Researcher: The target is the transcriptional pleiotropic regulator of transition state genes from Clostridium grantii.

Target sequence: MSRVLDELGRVVIPIELRRTLNLEDRDSLEIFTEEEEIYLKKYSVGCMQCGEVNRVITIGKVSLCRKCLREMVDYVRGNTDILD

Starting minibinder: PSKGEKLTMFYALLKAALIAESKRERRENISMAERLLNIFRRNYPEAAREAERHFREVVREVQ

Modeller: Every structure and every verdict on binding here comes from computation, not measurement.

Researcher: What does Y11→Q + K15→A, in the binder's first helix, do?

Modeller: It is predicted to boost binding greatly, and this variant becomes the working design. Q11 keeps the tyrosine's contacts with target I59 and V62, adds G60, and hydrogen-bonds to the K61 backbone. A15 meets target I57, I59 and L69 as the lysine did, while binder A16 and L18 join that patch. Binder M9 loses target M72, and binder E25 its salt bridge to R77. Removing a long, charged side chain may let the helix settle against these hydrophobic residues, but neither swap can be credited alone.

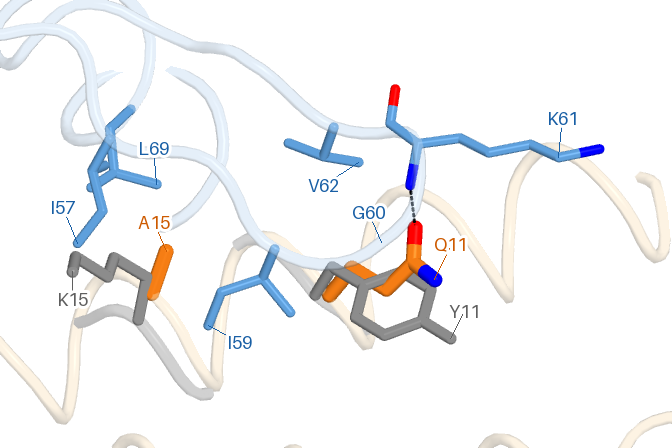
Binder Y11→Q + K15→A, with old side chains gray, new ones orange, and target I57, I59, G60, K61, V62 and L69 blue. Throughout, dashed lines are the polar contacts of just the one model drawn; only those that persist from model to model count as bonds in the text.

Researcher: With those carried forward, what about L13→R + H54→Y?

Modeller: The calculation strongly disfavors it and cannot place the binder reliably. L13 lies against target V73, while H54, in the third helix, only grazes target I59 and G60. Burying a charge beside valine is a plausible cause, though the larger tyrosine could contribute.

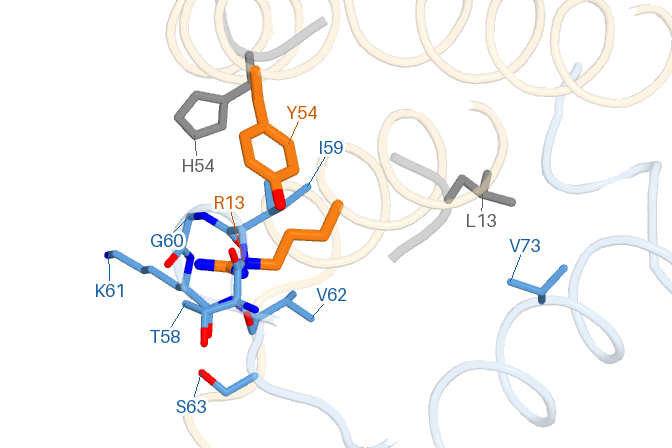
L13→R + H54→Y laid onto the working design's pose, near target I59, G60 and V73.

Researcher: How does A15→R + H54→N fare?

Modeller: It is predicted to be highly deleterious. Arginine keeps target I57 but loses I59 and L69, and N54 makes no lasting contact. Binder Q11 also loses its backbone hydrogen bond. This fits the idea that a long, charged residue at position 15 disturbs the helix's seating.

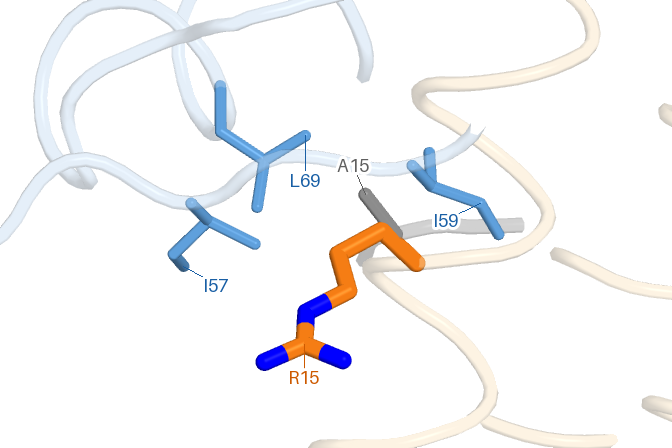
A15→R beside target I57, I59 and L69.

Researcher: And A16→L + E28→D?

Modeller: Predicted binding diminishes sharply, with no dependable bound arrangement. A16 sits against target L69, where leucine may not fit. E28, in the second helix, forms a salt bridge with target R77; aspartate keeps the charge but may lack the reach.

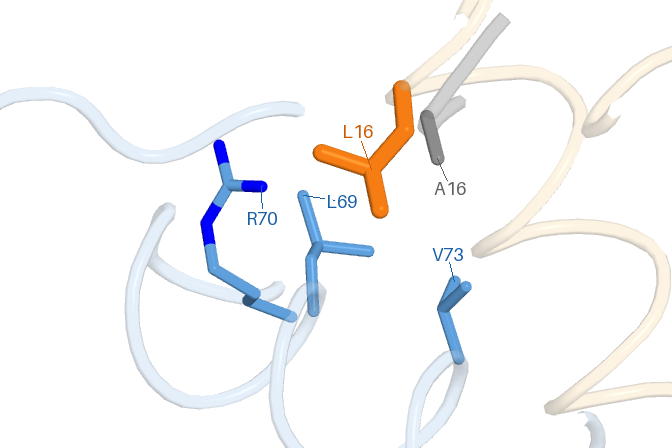
A16→L with target L69, R70 and V73.

Researcher: What comes of Q11→E + I39→E?

Modeller: It is predicted to be neutral, so the working design stays. E11 preserves glutamine's contacts, including the hydrogen bond to target K61. Position 39 goes from resting on target L83 and D84 to skimming I82 and D84, while binder L14 and H54 gain contact around target I59. The swaps may both be tolerated, or their effects may cancel.

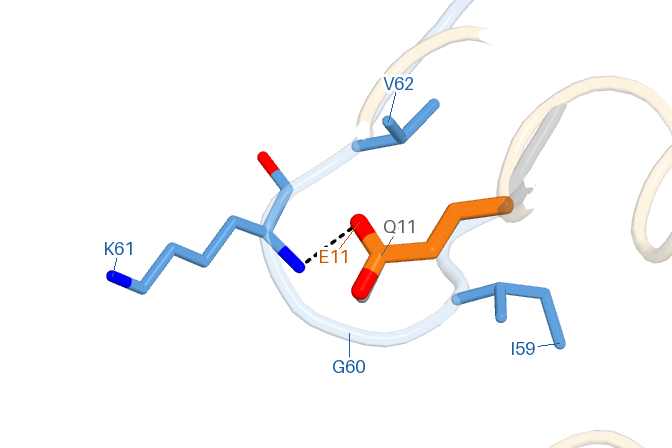
Q11→E alongside target I59, G60, K61 and V62.

Researcher: What about E21→K + R35→K?

Modeller: The calculation is indifferent, and neither swap is kept. Binder position 21 is in a loop and holds no steady contact with either charge. K35 retains target L83 but loses arginine's salt bridge to D84, and binder Q11 loses its hydrogen bond. Neither polar link appears essential.

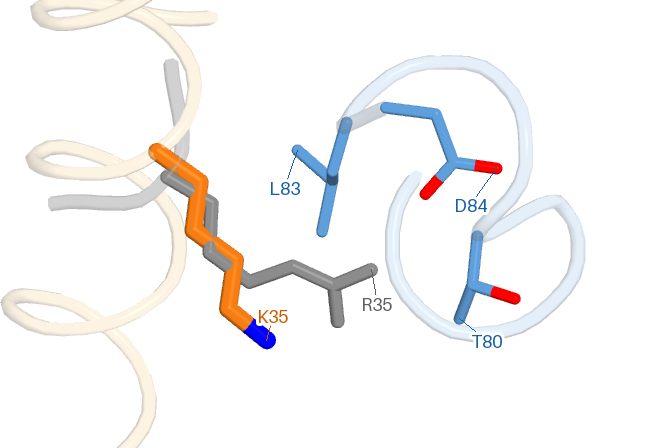
R35→K near target T80, L83 and D84.

Researcher: How about M32→L + R42→K, in the second helix?

Modeller: That variant is disfavored by the calculation. M32 rests against target R77 and L83, whereas leucine only brushes them and V76. K42 gives up arginine's faint contact with target D84, which binder I39 also loses. Flexible, unbranched methionine may reach this surface better than leucine.

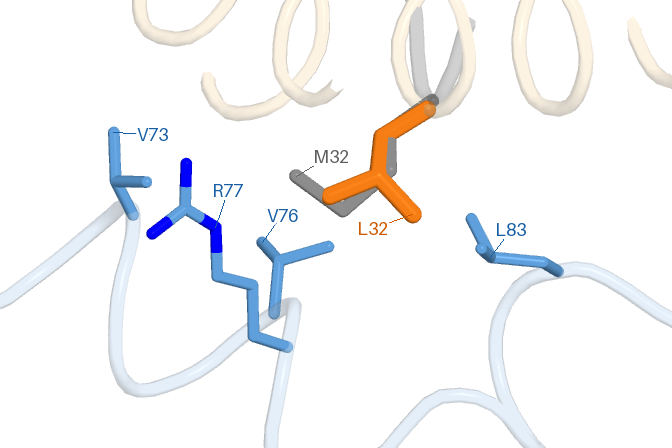
M32→L facing target V73, V76, R77 and L83.

Researcher: What happens with I19→K + R35→I?

Modeller: It is predicted to diminish binding greatly, and no trustworthy complex emerges. I19 contacts target R66 and L69, so lysine would bring positive charge beside an arginine and a hydrophobic side chain. I35 cannot form the salt bridge to target D84, but losing that was tolerated earlier, which casts more suspicion on K19.

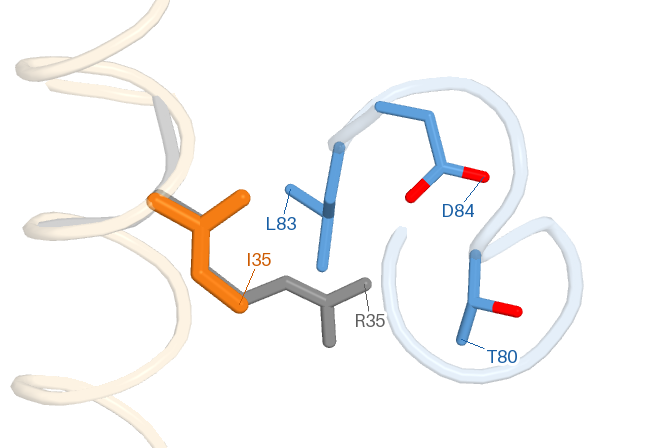
R35→I overlaid on the working design's pose, with target T80, L83 and D84.

Researcher: And K6→I + E25→Q?

Modeller: This pair is strongly disfavored by the calculation. In the working design, E25 forms a salt bridge with target R70; neutral glutamine loses it and merely grazes R77. I6 drops lysine's light touch on target I82, and binder P1 loses I82 too. The missing charge pair is a reasonable explanation, though loosening at the binder's N-terminus may also count.

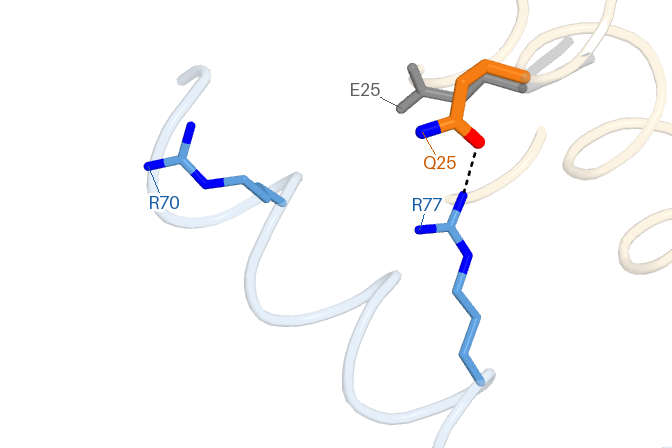
E25→Q with target R70 and R77.

Researcher: What does A12→S + L14→E do?

Modeller: Expected binding falls steeply, and the binder's placement becomes uncertain. A12 touches target M72, and L14 lies at the edge of target I59. Both swaps put polar groups by hydrophobic side chains, where they might shed water without finding a hydrogen-bond partner.

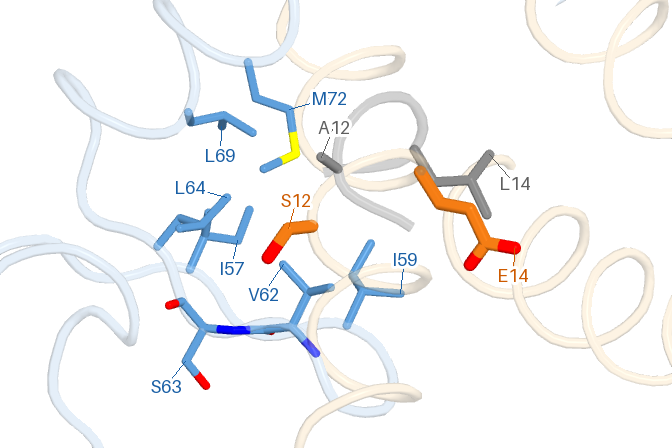
A12→S + L14→E laid onto the working design's pose, by target I57, I59, V62, L69 and M72.

Researcher: How does P1→A + A15→V compare?

Modeller: It is predicted to be very deleterious, leaving no credible docked structure. P1 normally leans on target I82, and A15 on target I57, I59 and L69. Valine suits that patch chemically, so its branched bulk may be the problem, although the proline's loss cannot be separated out.

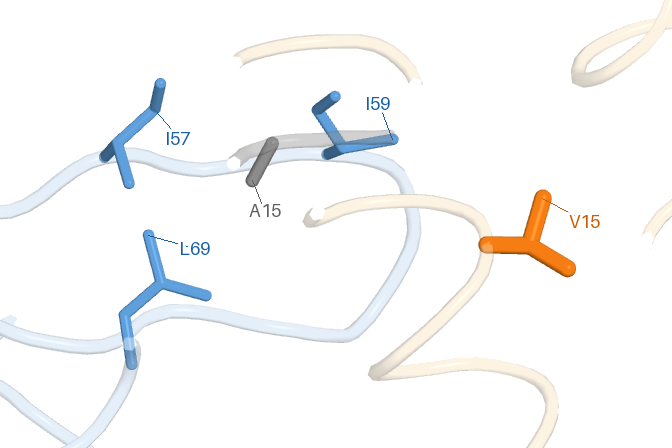
A15→V superimposed on the working design's pose, against target I57, I59 and L69.

Researcher: What about T8→I + A12→V?

Modeller: The calculation disfavors it heavily. I8 keeps target V62 but loses M72, while V12 extends from M72 to V62, L69 and V73. Binder L13 shifts from target V73 to V76, and binder R35 loses its salt bridge. Valine may gain its neighbors by displacing the helix: touching more of the target need not mean fitting better.

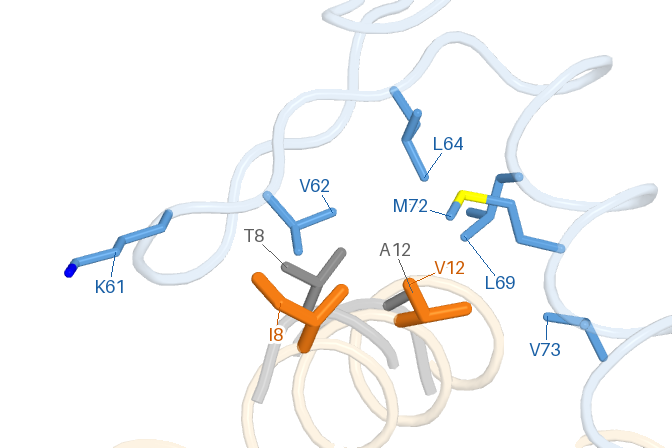
T8→I + A12→V among target V62, L69, M72 and V73.

Researcher: And E28→I + R35→K?

Modeller: Binding is predicted to diminish greatly, and the complex cannot be modelled with confidence. E28 and R35 form salt bridges with target R77 and D84, respectively. Since R35→K appeared in a neutral variant, the likelier cause is replacing the acid opposite R77 with a hydrocarbon.

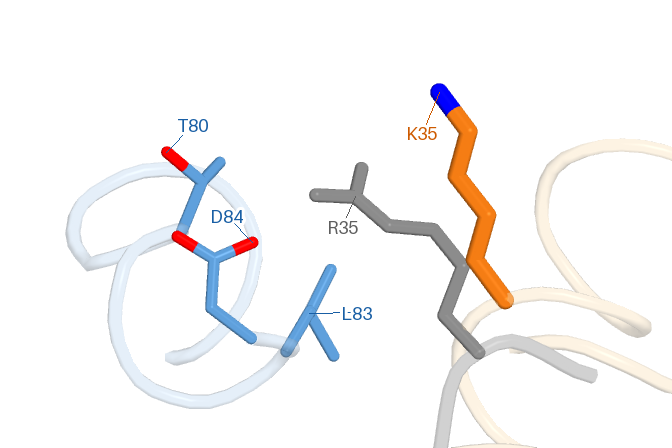
R35→K laid onto the working design's pose, beside target T80, L83 and D84.

Researcher: What is the outcome for I19→L + I39→A?

Modeller: It is predicted to be deleterious. L19 keeps target R66 but trades L69 for I57, and binder Q11 loses its hydrogen bond. A39 scarcely reaches target L83 and D84. Similar losses at binder positions 11 and 39 occurred in neutral variants, so the contacts don't clearly explain this result.

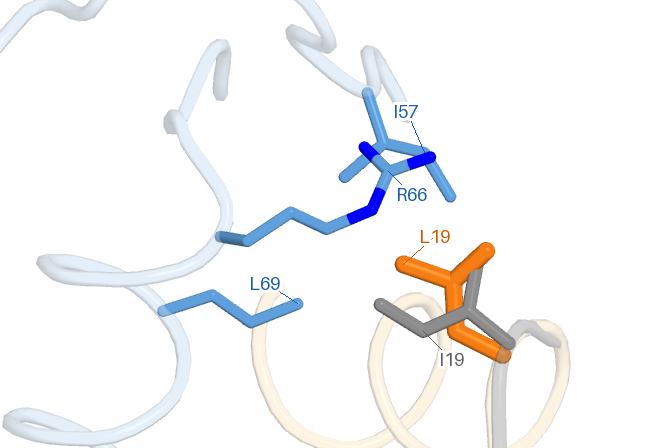
I19→L near target I57, R66 and L69.

Researcher: How about E25→D + E28→V?

Modeller: That is strongly disfavored by the calculation, which finds no reliable binding mode. These binder glutamates pair with target R70 and R77. Shortening one and removing the other's charge probably undermines the pairing along that target helix.

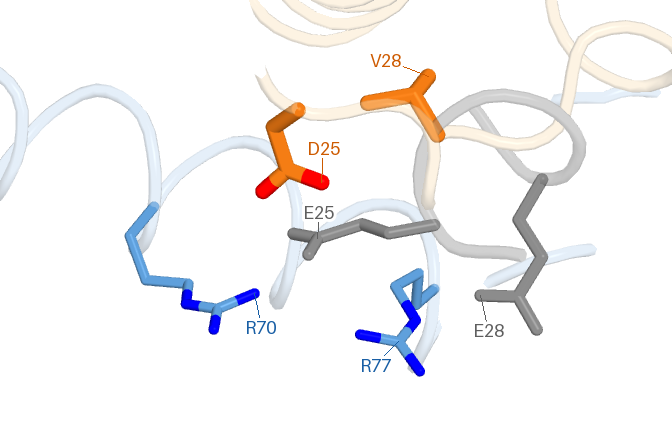
E25→D + E28→V overlaid on the working design's pose, opposite target R70 and R77.

Researcher: What does Q11→N + A12→W give?

Modeller: A large drop in predicted binding. The shorter N11 retains only target V62, losing I59, G60 and the K61 hydrogen bond. W12 spreads over target V62, M72 and V76, while binder T8 loses V62 and M72, and binder M9 loses target Y75. The bulky ring seems to take space its neighbors were using.

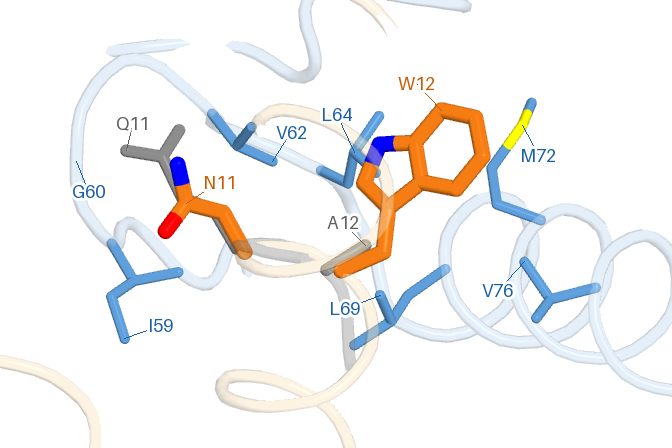
Q11→N + A12→W with target I59, G60, V62, M72 and V76.

Researcher: And L14→F + M32→I?

Modeller: The variant is predicted to be highly deleterious, with its bound position unresolved. L14 only skirts target I59, while M32 lies on target R77 and L83. Both swaps remain hydrophobic, which suggests a problem of shape. Isoleucine, like leucine earlier, may be a poor substitute for methionine, though phenylalanine could also interfere.

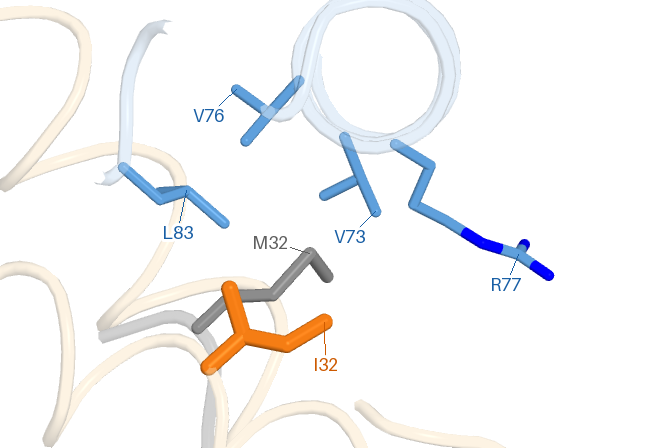
M32→I laid onto the working design's pose, near target V73, V76, R77 and L83.

Researcher: What happens with M9→F + L36→A?

Modeller: The calculation disfavors it. F9 keeps target V76 and I82 but exchanges Y75 for M72. A36 holds target L83 but loses I82. Binder M32 and R35 also lose L83, and the R35 salt bridge goes, although binder K6 gains a hydrogen bond to the target D84 backbone. Thinner packing around L83 may outweigh that gain.

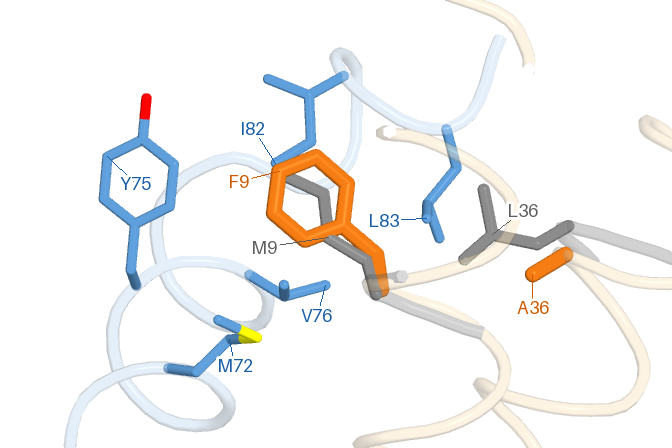
M9→F + L36→A beside target M72, Y75, V76, I82 and L83.

Researcher: How does Q11→A + I19→V fare?

Modeller: It is predicted to be beneficial and becomes the working design. A11 keeps target I59 and V62 while giving up G60 and the K61 hydrogen bond. V19 keeps target R66 but not L69. Binder M9 regains target M72, and binder H54 settles on target I59, which binder A15 and L18 leave. Smaller side chains may let the helices seat more comfortably, but the contacts don't show which swap helps.

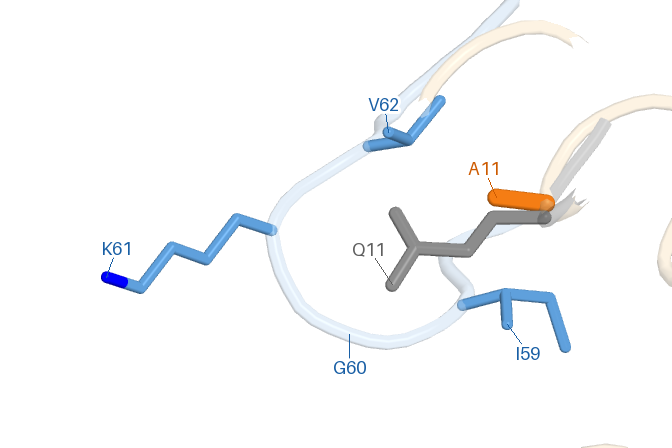
Q11→A next to target I59, G60, K61 and V62.

Researcher: Which design is best overall?

Modeller: That one, which the calculation strongly favors over the start. It carries Y11→A + K15→A + I19→V.

Final sequence: PSKGEKLTMFAALLAAALVAESKRERRENISMAERLLNIFRRNYPEAAREAERHFREVVREVQ

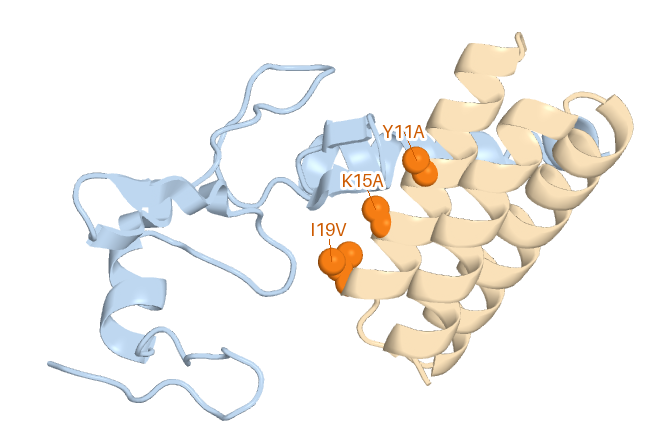
The whole final complex, with the target pale blue, the binder pale orange, and side chains that differ from the start as orange spheres.

Researcher: What does this target want from a binder?

Modeller: The predictions favor small side chains where the first helix crosses the target's hydrophobic surface: alanines at binder positions 11, 12, 15 and 16, facing target I57, I59, V62, L69 and M72. Position 11 also accommodates glutamine or glutamate, but seems not to need their hydrogen bond. Around them, binder T8, M9 and L13 cover target V62, M72, V73, Y75, V76 and I82, while a compact V19 meets target R66.

On the second helix, they favor glutamates at 25 and 28 for target R70 and R77, with methionine at 32 and leucine at 36 around target L83. Binder positions 35 and 39 look more forgiving. In the third helix, H54 touches target I59 and E61 forms a salt bridge with target R26, though no swap tests that bridge.

The predictions argue against added bulk at binder positions 12, 15 and 16, positive charge at 13, 15 and 19, branched replacements for M32, and shortening or neutralizing E25 and E28. Because the swaps come in pairs, each preference for a single position remains an inference.